Biochemist: The target is an NAD(P)H-hydrate epimerase from Nitrososphaerota, possibly just one domain of it. What is the site like?

Structural biologist: It spans helices and loops, mixing charged side chains with exposed tyrosines. All the structures and outcomes here are computational predictions about the interface, not measurements.

Biochemist: Here is the target: MDISVKQMYNIEENGHAMGFLKKFMMENAGAAAARLLDERLEGAPRVLAFAGMGNNGGDALVAARHLAGRGADVTVVLLGNPDGIRTEEARWNWSILEKMPSIKLVSGGSFDASVSPDAIIDGILGTGITGEIREPYLSAIKFINGIQCTKMAIDAPSGLDPQTGEAADPCVKVDFTVTFHRMKEGIPKRKDLTGDVTVQKIGIPPEAEKGVL

And the starting 66-residue minibinder: RYEEILEFLEELDEFIKEHEDEFSDEFITEFLDFYDEFKGYDSEGEYSMQDAYYFINYFFRNYPKR

The two are predicted to dock like this:
Amino acid sequence: MDISVKQMYNIEENGHAMGFLKKFMMENAGAAAARLLDERLEGAPRVLAFAGMGNNGGDALVAARHLAGRGADVTVVLLGNPDGIRTEEARWNWSILEKMPSIKLVSGGSFDASVSPDAIIDGILGTGITGEIREPYLSAIKFINGIQCTKMAIDAPSGLDPQTGEAADPCVKVDFTVTFHRMKEGIPKRKDLTGDVTVQKIGIPPEAEKGVL
Amino acid sequence: RYEEILEFLEELDEFIKEHEDEFSDEFITEFLDFYDEFKGYDSEGEYSMQDAYYFINYFFRNYPKR
């Protein structure tokens, strides 16, 4: 059963209230994303992870940490000021990365566009956006679309509305997408943007769905 | 309260649109990214509202002159 974006928010809130905290959901999501990307890569790949300021970015931060632990050469580009990361769980995961000299961190919204990574993680936006895409997201999305490498989206390609399937201009186009817990209603409509889609369970109890579905 | 915050954000959205050339793209992006997400909240869940209060405090601390 495909779910709405609002249903997903409610399920996450219910799970958190049960004591399966969003930080545990984020750890499972990022670990799974890292595993799925690593399966498509060889050696010690160079991975460039773009993180937005919400939990889509938080999942990418966790994925980056796991990939570094698997031997990847990881750079994280946070598309804003670290103090502006919106959730406690995402800020907590950022704080771990700050203690890791094995990962390169770039924040504030600018990044080195001359790099040539083996893979990109799109963790910029997991929800629809009103209006036009602006900086600092605009340059990041254009870079992702203009470079040749393995590309994975966290939850949905940035610019795709996972509820409706409508796409902003520009919208990220990837080789595959990992979406979490259940398929969202708009994602199946845009395989031209999502590539192959994996629906990854992240440990949310079925009791968290009571009264929502 | 969710409704009071939503009314405030709606008024701020209108103000930003009327004065768009006075704000940077980064300012507008940060606000709209948060605002689009906040509108998806269903109620005053303690966990969701804590994140909203954190962002609002951060946002006005970092953009008080705009």

Each mutant is compared with the parent, the best design so far. What does Y41R/Y47N do?

Structural biologist: It is expected to help, and becomes the parent. In binder helix 2, Y41 has no stable contact, whereas R41 lies against target Y9. In helix 3, N47 touches target H16 as the tyrosine did. Binder S48 also switches from target E13 to Y9. The added contact with Y9 may explain the gain, though neither substitution is tested alone.

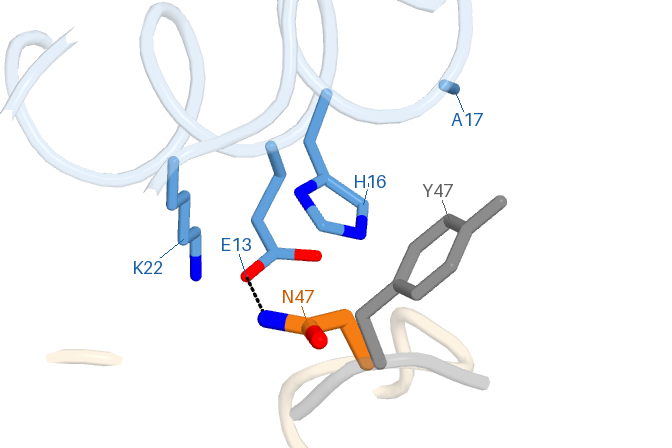
Y47N near target E13, H16 and K22, with the old side chain gray, the new one orange and target residues blue. Throughout, dashed lines are the polar contacts of just the one model drawn; a bond that most other predictions lack is treated as absent in the text.

Biochemist: What about G40L/Y54H?

Structural biologist: That pair is expected to hurt badly. In the parent, G40 grazes target K6, while Y54 hydrogen-bonds to the backbone of target D83 and rests against R91. The mutant cannot be placed reliably, so there are no new contacts to interpret.

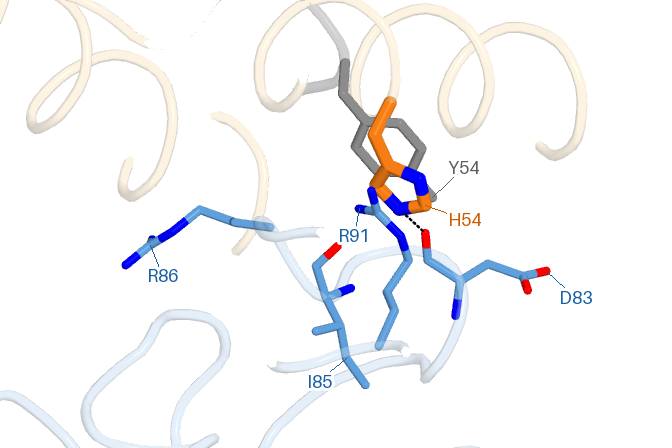
Y54H with target D83, R86 and R91.

Biochemist: And D25R/L32V, in helix 2?

Structural biologist: This too is expected to hurt a great deal. Binder D25 forms a salt bridge with target R134, whereas R25 only brushes E135. Putting a positive charge beside an arginine is a plausible cause. Position 32 makes only glancing contact either way, and binder E26 loses its packing against target E135 and P136.

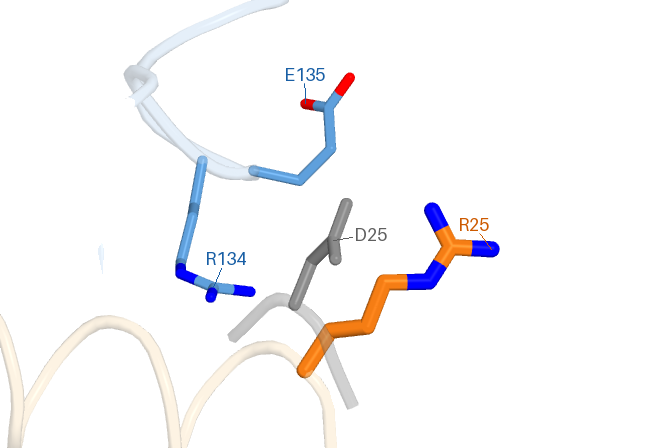
D25R with target R134 and E135.

Biochemist: How does G40L/M49L/Y54H/F60L fare?

Structural biologist: It is expected to help, and all four substitutions carry forward. L40 supplies a hydrophobic side chain against target Y9. H54 gives up the bond to target D83 but hydrogen-bonds to R91. Binder R41 gains a salt bridge with target E13, despite nearing the positive K22, and S48 returns from Y9 to E13.

G40L/Y54H alone fares poorly on the same parent, so M49L, F60L or both make the difference. Neither position has a stable target contact, so they may act through the binder's own packing.

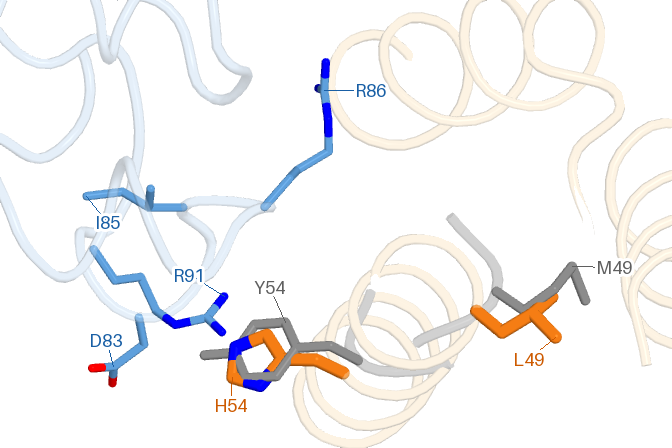
Y54H and M49L, with target D83, R86 and R91.

Biochemist: What happens with D33V/S48Y?

Structural biologist: It is expected to hurt. Binder D33 makes a salt bridge with target R86 and a hydrogen bond to Y137, which V33 trades for hydrophobic contact with L125 and I129. Binder S48 hydrogen-bonds to target E13 and K22, while Y48 hardly reaches E13. The new packing apparently fails to repay the lost polar bonds.

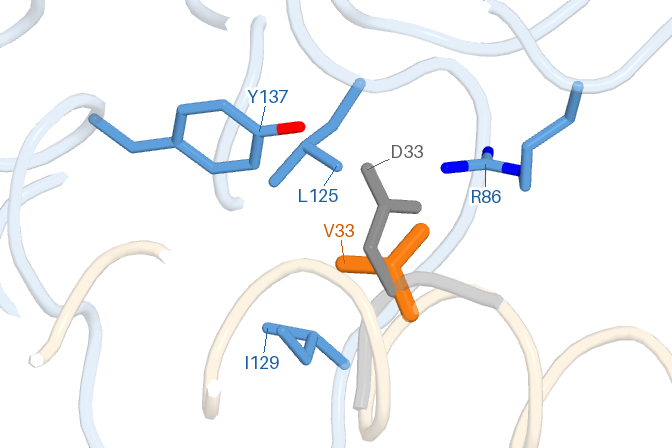
D33V among target R86, L125, I129 and Y137.

Biochemist: And L32I/F34N?

Structural biologist: Expect it to hurt severely. In the parent, L32 sits against target I129 and F34 against R86, but the mutant has no trustworthy binding position. Isoleucine and asparagine both favor helices less than leucine does, so helix 2 might suffer, besides losing an aromatic ring.

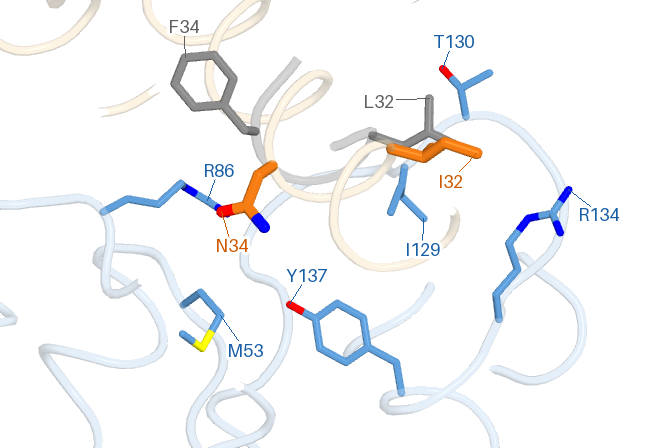
L32I/F34N laid onto the parent's pose, with target R86, I129 and T130.

Biochemist: What does D42Q/D51E change?

Structural biologist: It is expected to hurt. In the binder's loop, neutral Q42 loses the salt bridge that D42 makes with target K6. In helix 3, E51 still touches target T87 and lies near the like-charged E89, but lacks D51's hydrogen bond to the E88 backbone. Binder S48 also loses both its hydrogen bonds, and F55 its contact with target R86.

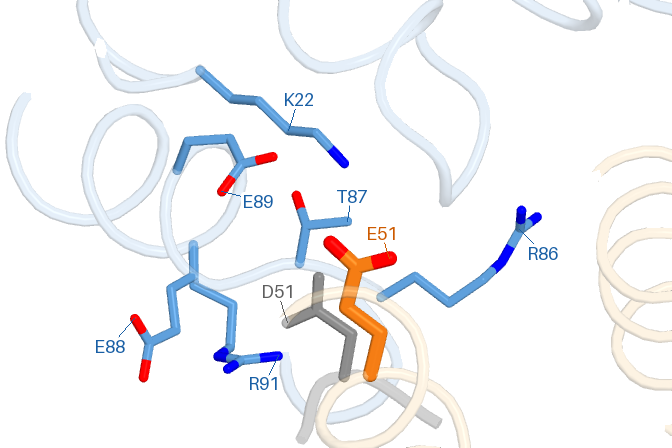
D51E beside target T87, E88 and E89.

Biochemist: How about E30D/S48G?

Structural biologist: The pair is expected to hurt greatly. Binder E30 only skims target G84, while D30 gains a salt bridge and a backbone hydrogen bond with R86. However, G48 has no hydroxyl for target E13 and K22, R41 loses its bridge to E13, and binder E44 approaches that same negative charge. Those costs seem to outweigh the gain, and glycine may also loosen helix 3.

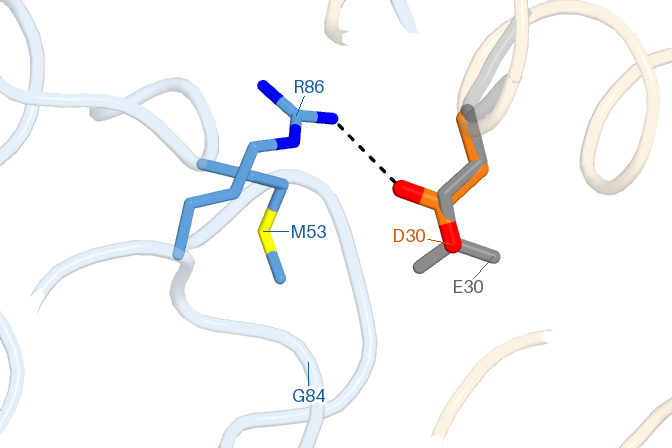
E30D with target G84 and R86.

Biochemist: And L40I/F55N?

Structural biologist: It is expected to hurt by a wide margin. The binder shifts, and I40 meets target I129 and T130 instead of Y9. N55 still touches target R86, as F55 did, and adds a hydrogen bond to its backbone. Target R134 loses its salt bridges with binder E20 and D25, pairing with D33 instead. This rearranged interface appears to be a poorer fit.

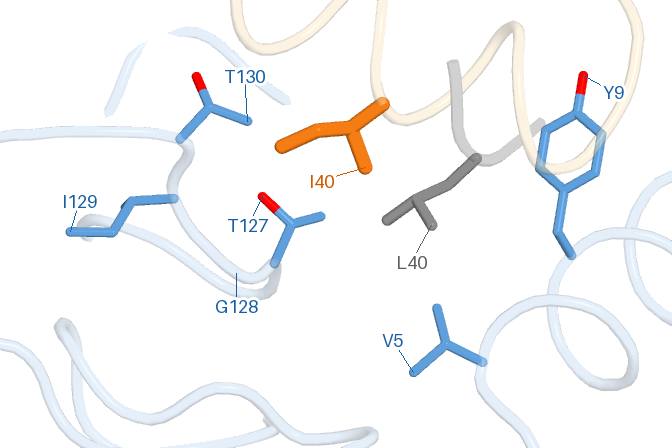
L40I with target V5, Y9, I129 and T130.

Biochemist: What comes of E20V/D25E?

Structural biologist: That is expected to hurt heavily. Binder E20, in helix 1, and D25 both pair with target R134. Valine removes one charge and glutamate lengthens the other side chain, which could disrupt that pairing, but the mutant's placement is too uncertain to tell.

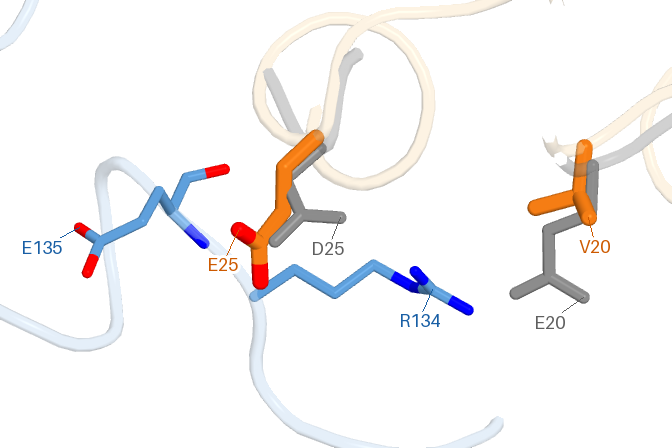
E20V/D25E laid onto the parent's pose, with target R134 and E135.

Biochemist: What about R41F/D51E?

Structural biologist: The combination is expected to hurt. F41 keeps the contact with target Y9 and removes a positive charge near K22, but cannot form a salt bridge with E13. E51 again misses the target's E88 backbone, and S48 loses its bond to K22. Packing alone may not be enough at position 41, though D51E could account for the loss.

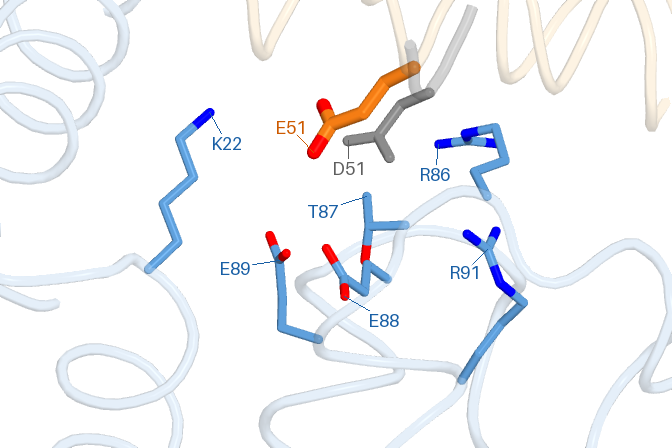
D51E with target K22, T87, E88 and E89.

Biochemist: And D25K/D51L?

Structural biologist: It is expected to hurt sharply. No dependable pose emerges, but chemically, lysine would repel D25's partner, target R134, and leucine's side chain could not replace D51's hydrogen bond to the E88 backbone.

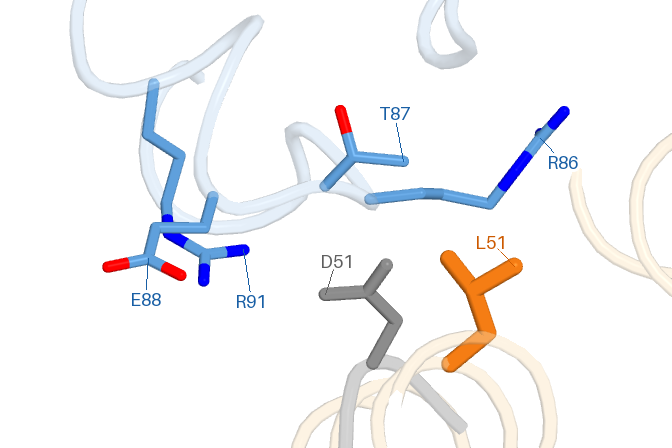
D51L laid onto the parent's pose, near target T87 and E88.

Biochemist: How does L40F/D51I compare?

Structural biologist: This one is also expected to hurt badly, and its docking is uncertain. Phenylalanine may be too bulky where L40 meets target Y9, and isoleucine removes D51's hydrogen-bonding group.

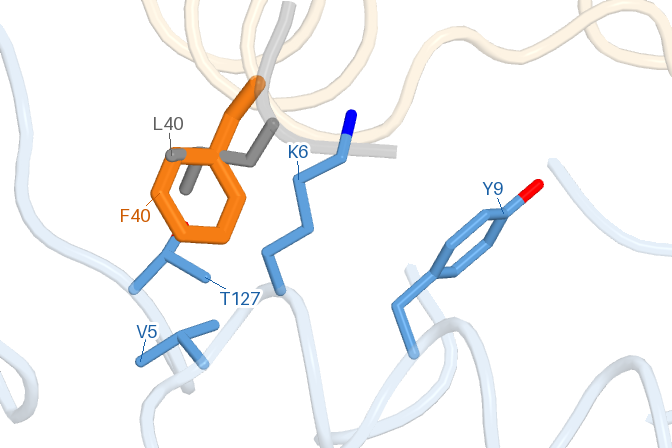
L40F near target V5, K6 and Y9.

Biochemist: What of D51H/H54E?

Structural biologist: Together they are expected to hurt a lot. The parent's D51 and H54 hydrogen-bond to the target's E88 backbone and R91, respectively. A glutamate near R91 looks attractive on paper, but the mutant finds no convincing pose, so contacts cannot explain the result.

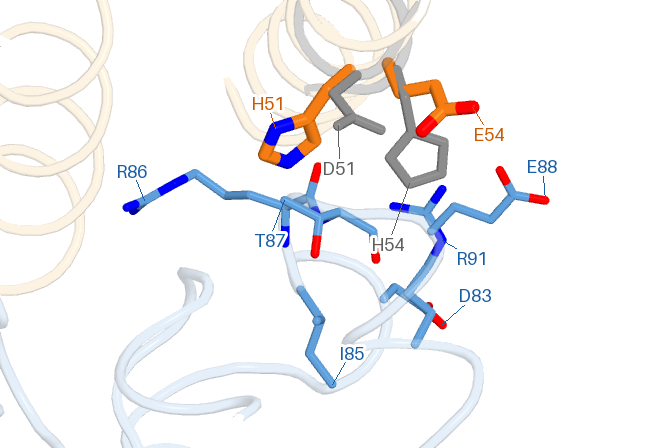
D51H/H54E laid onto the parent's pose, with target T87, E88 and R91.

Biochemist: And D42E/G45S, in the loop?

Structural biologist: It is expected to help, and both substitutions are kept. E42 preserves the salt bridge with target K6. G45 scarcely meets target E13, whereas S45 hydrogen-bonds to it, and binder Y58 gains contact with target N81. Keeping the charge while adding a hydroxyl plausibly explains the gain.

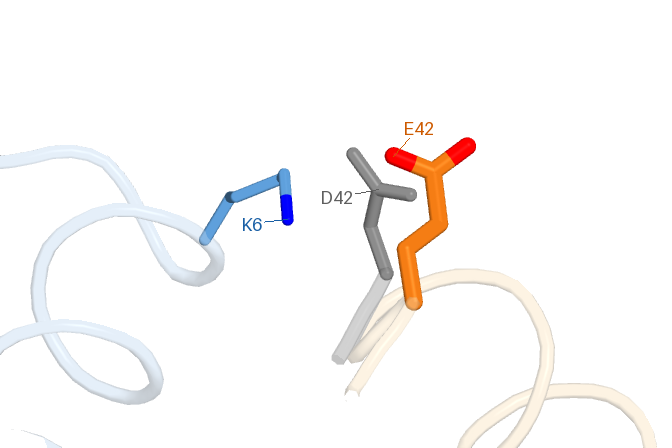
D42E with target K6.

Biochemist: Which design comes out best overall?

Structural biologist: That last mutant, which carries G40L/Y41R/D42E/G45S/Y47N/M49L/Y54H/F60L. Together these are expected to help greatly relative to the start, and the interface is predicted with confidence.

Its sequence is: RYEEILEFLEELDEFIKEHEDEFSDEFITEFLDFYDEFKLRESESENSLQDAYHFINYFLRNYPKR

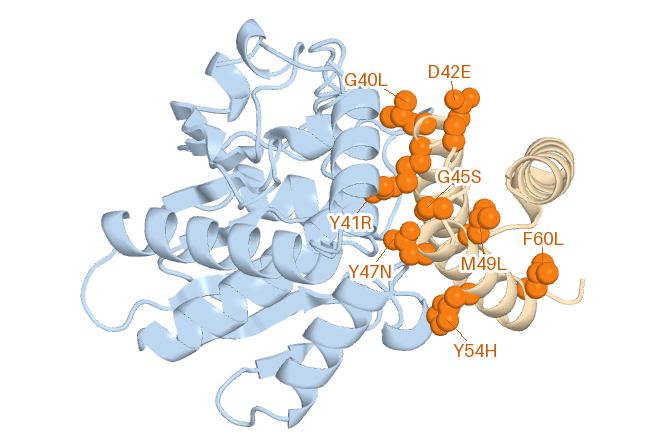
The final complex, with the target pale blue, the binder pale orange and side chains that differ from the start as orange spheres.

Biochemist: So what does this target want from a binder?

Structural biologist: Substitutions always come in groups here, so individual preferences are inferences. The predictions favor acids facing the target's positive charges: binder E20 and D25 at R134, D33 and E37 at R86, and an acid at 42 for K6. Around target Y9 and E13, they favor leucine at 40, arginine at 41 and serines at 45 and 48. They also favor keeping F34 and F55 against target R86, and the short D51 at the E88 backbone. H54 suits target R91, but H54 and L40 help only in the company of L49 and L60.

The predictions argue against a positive charge at 25, against replacing D51 or S48, and against isoleucine or phenylalanine at 40. More broadly, they disfavor giving up established salt bridges and hydrogen bonds for hydrophobic contact.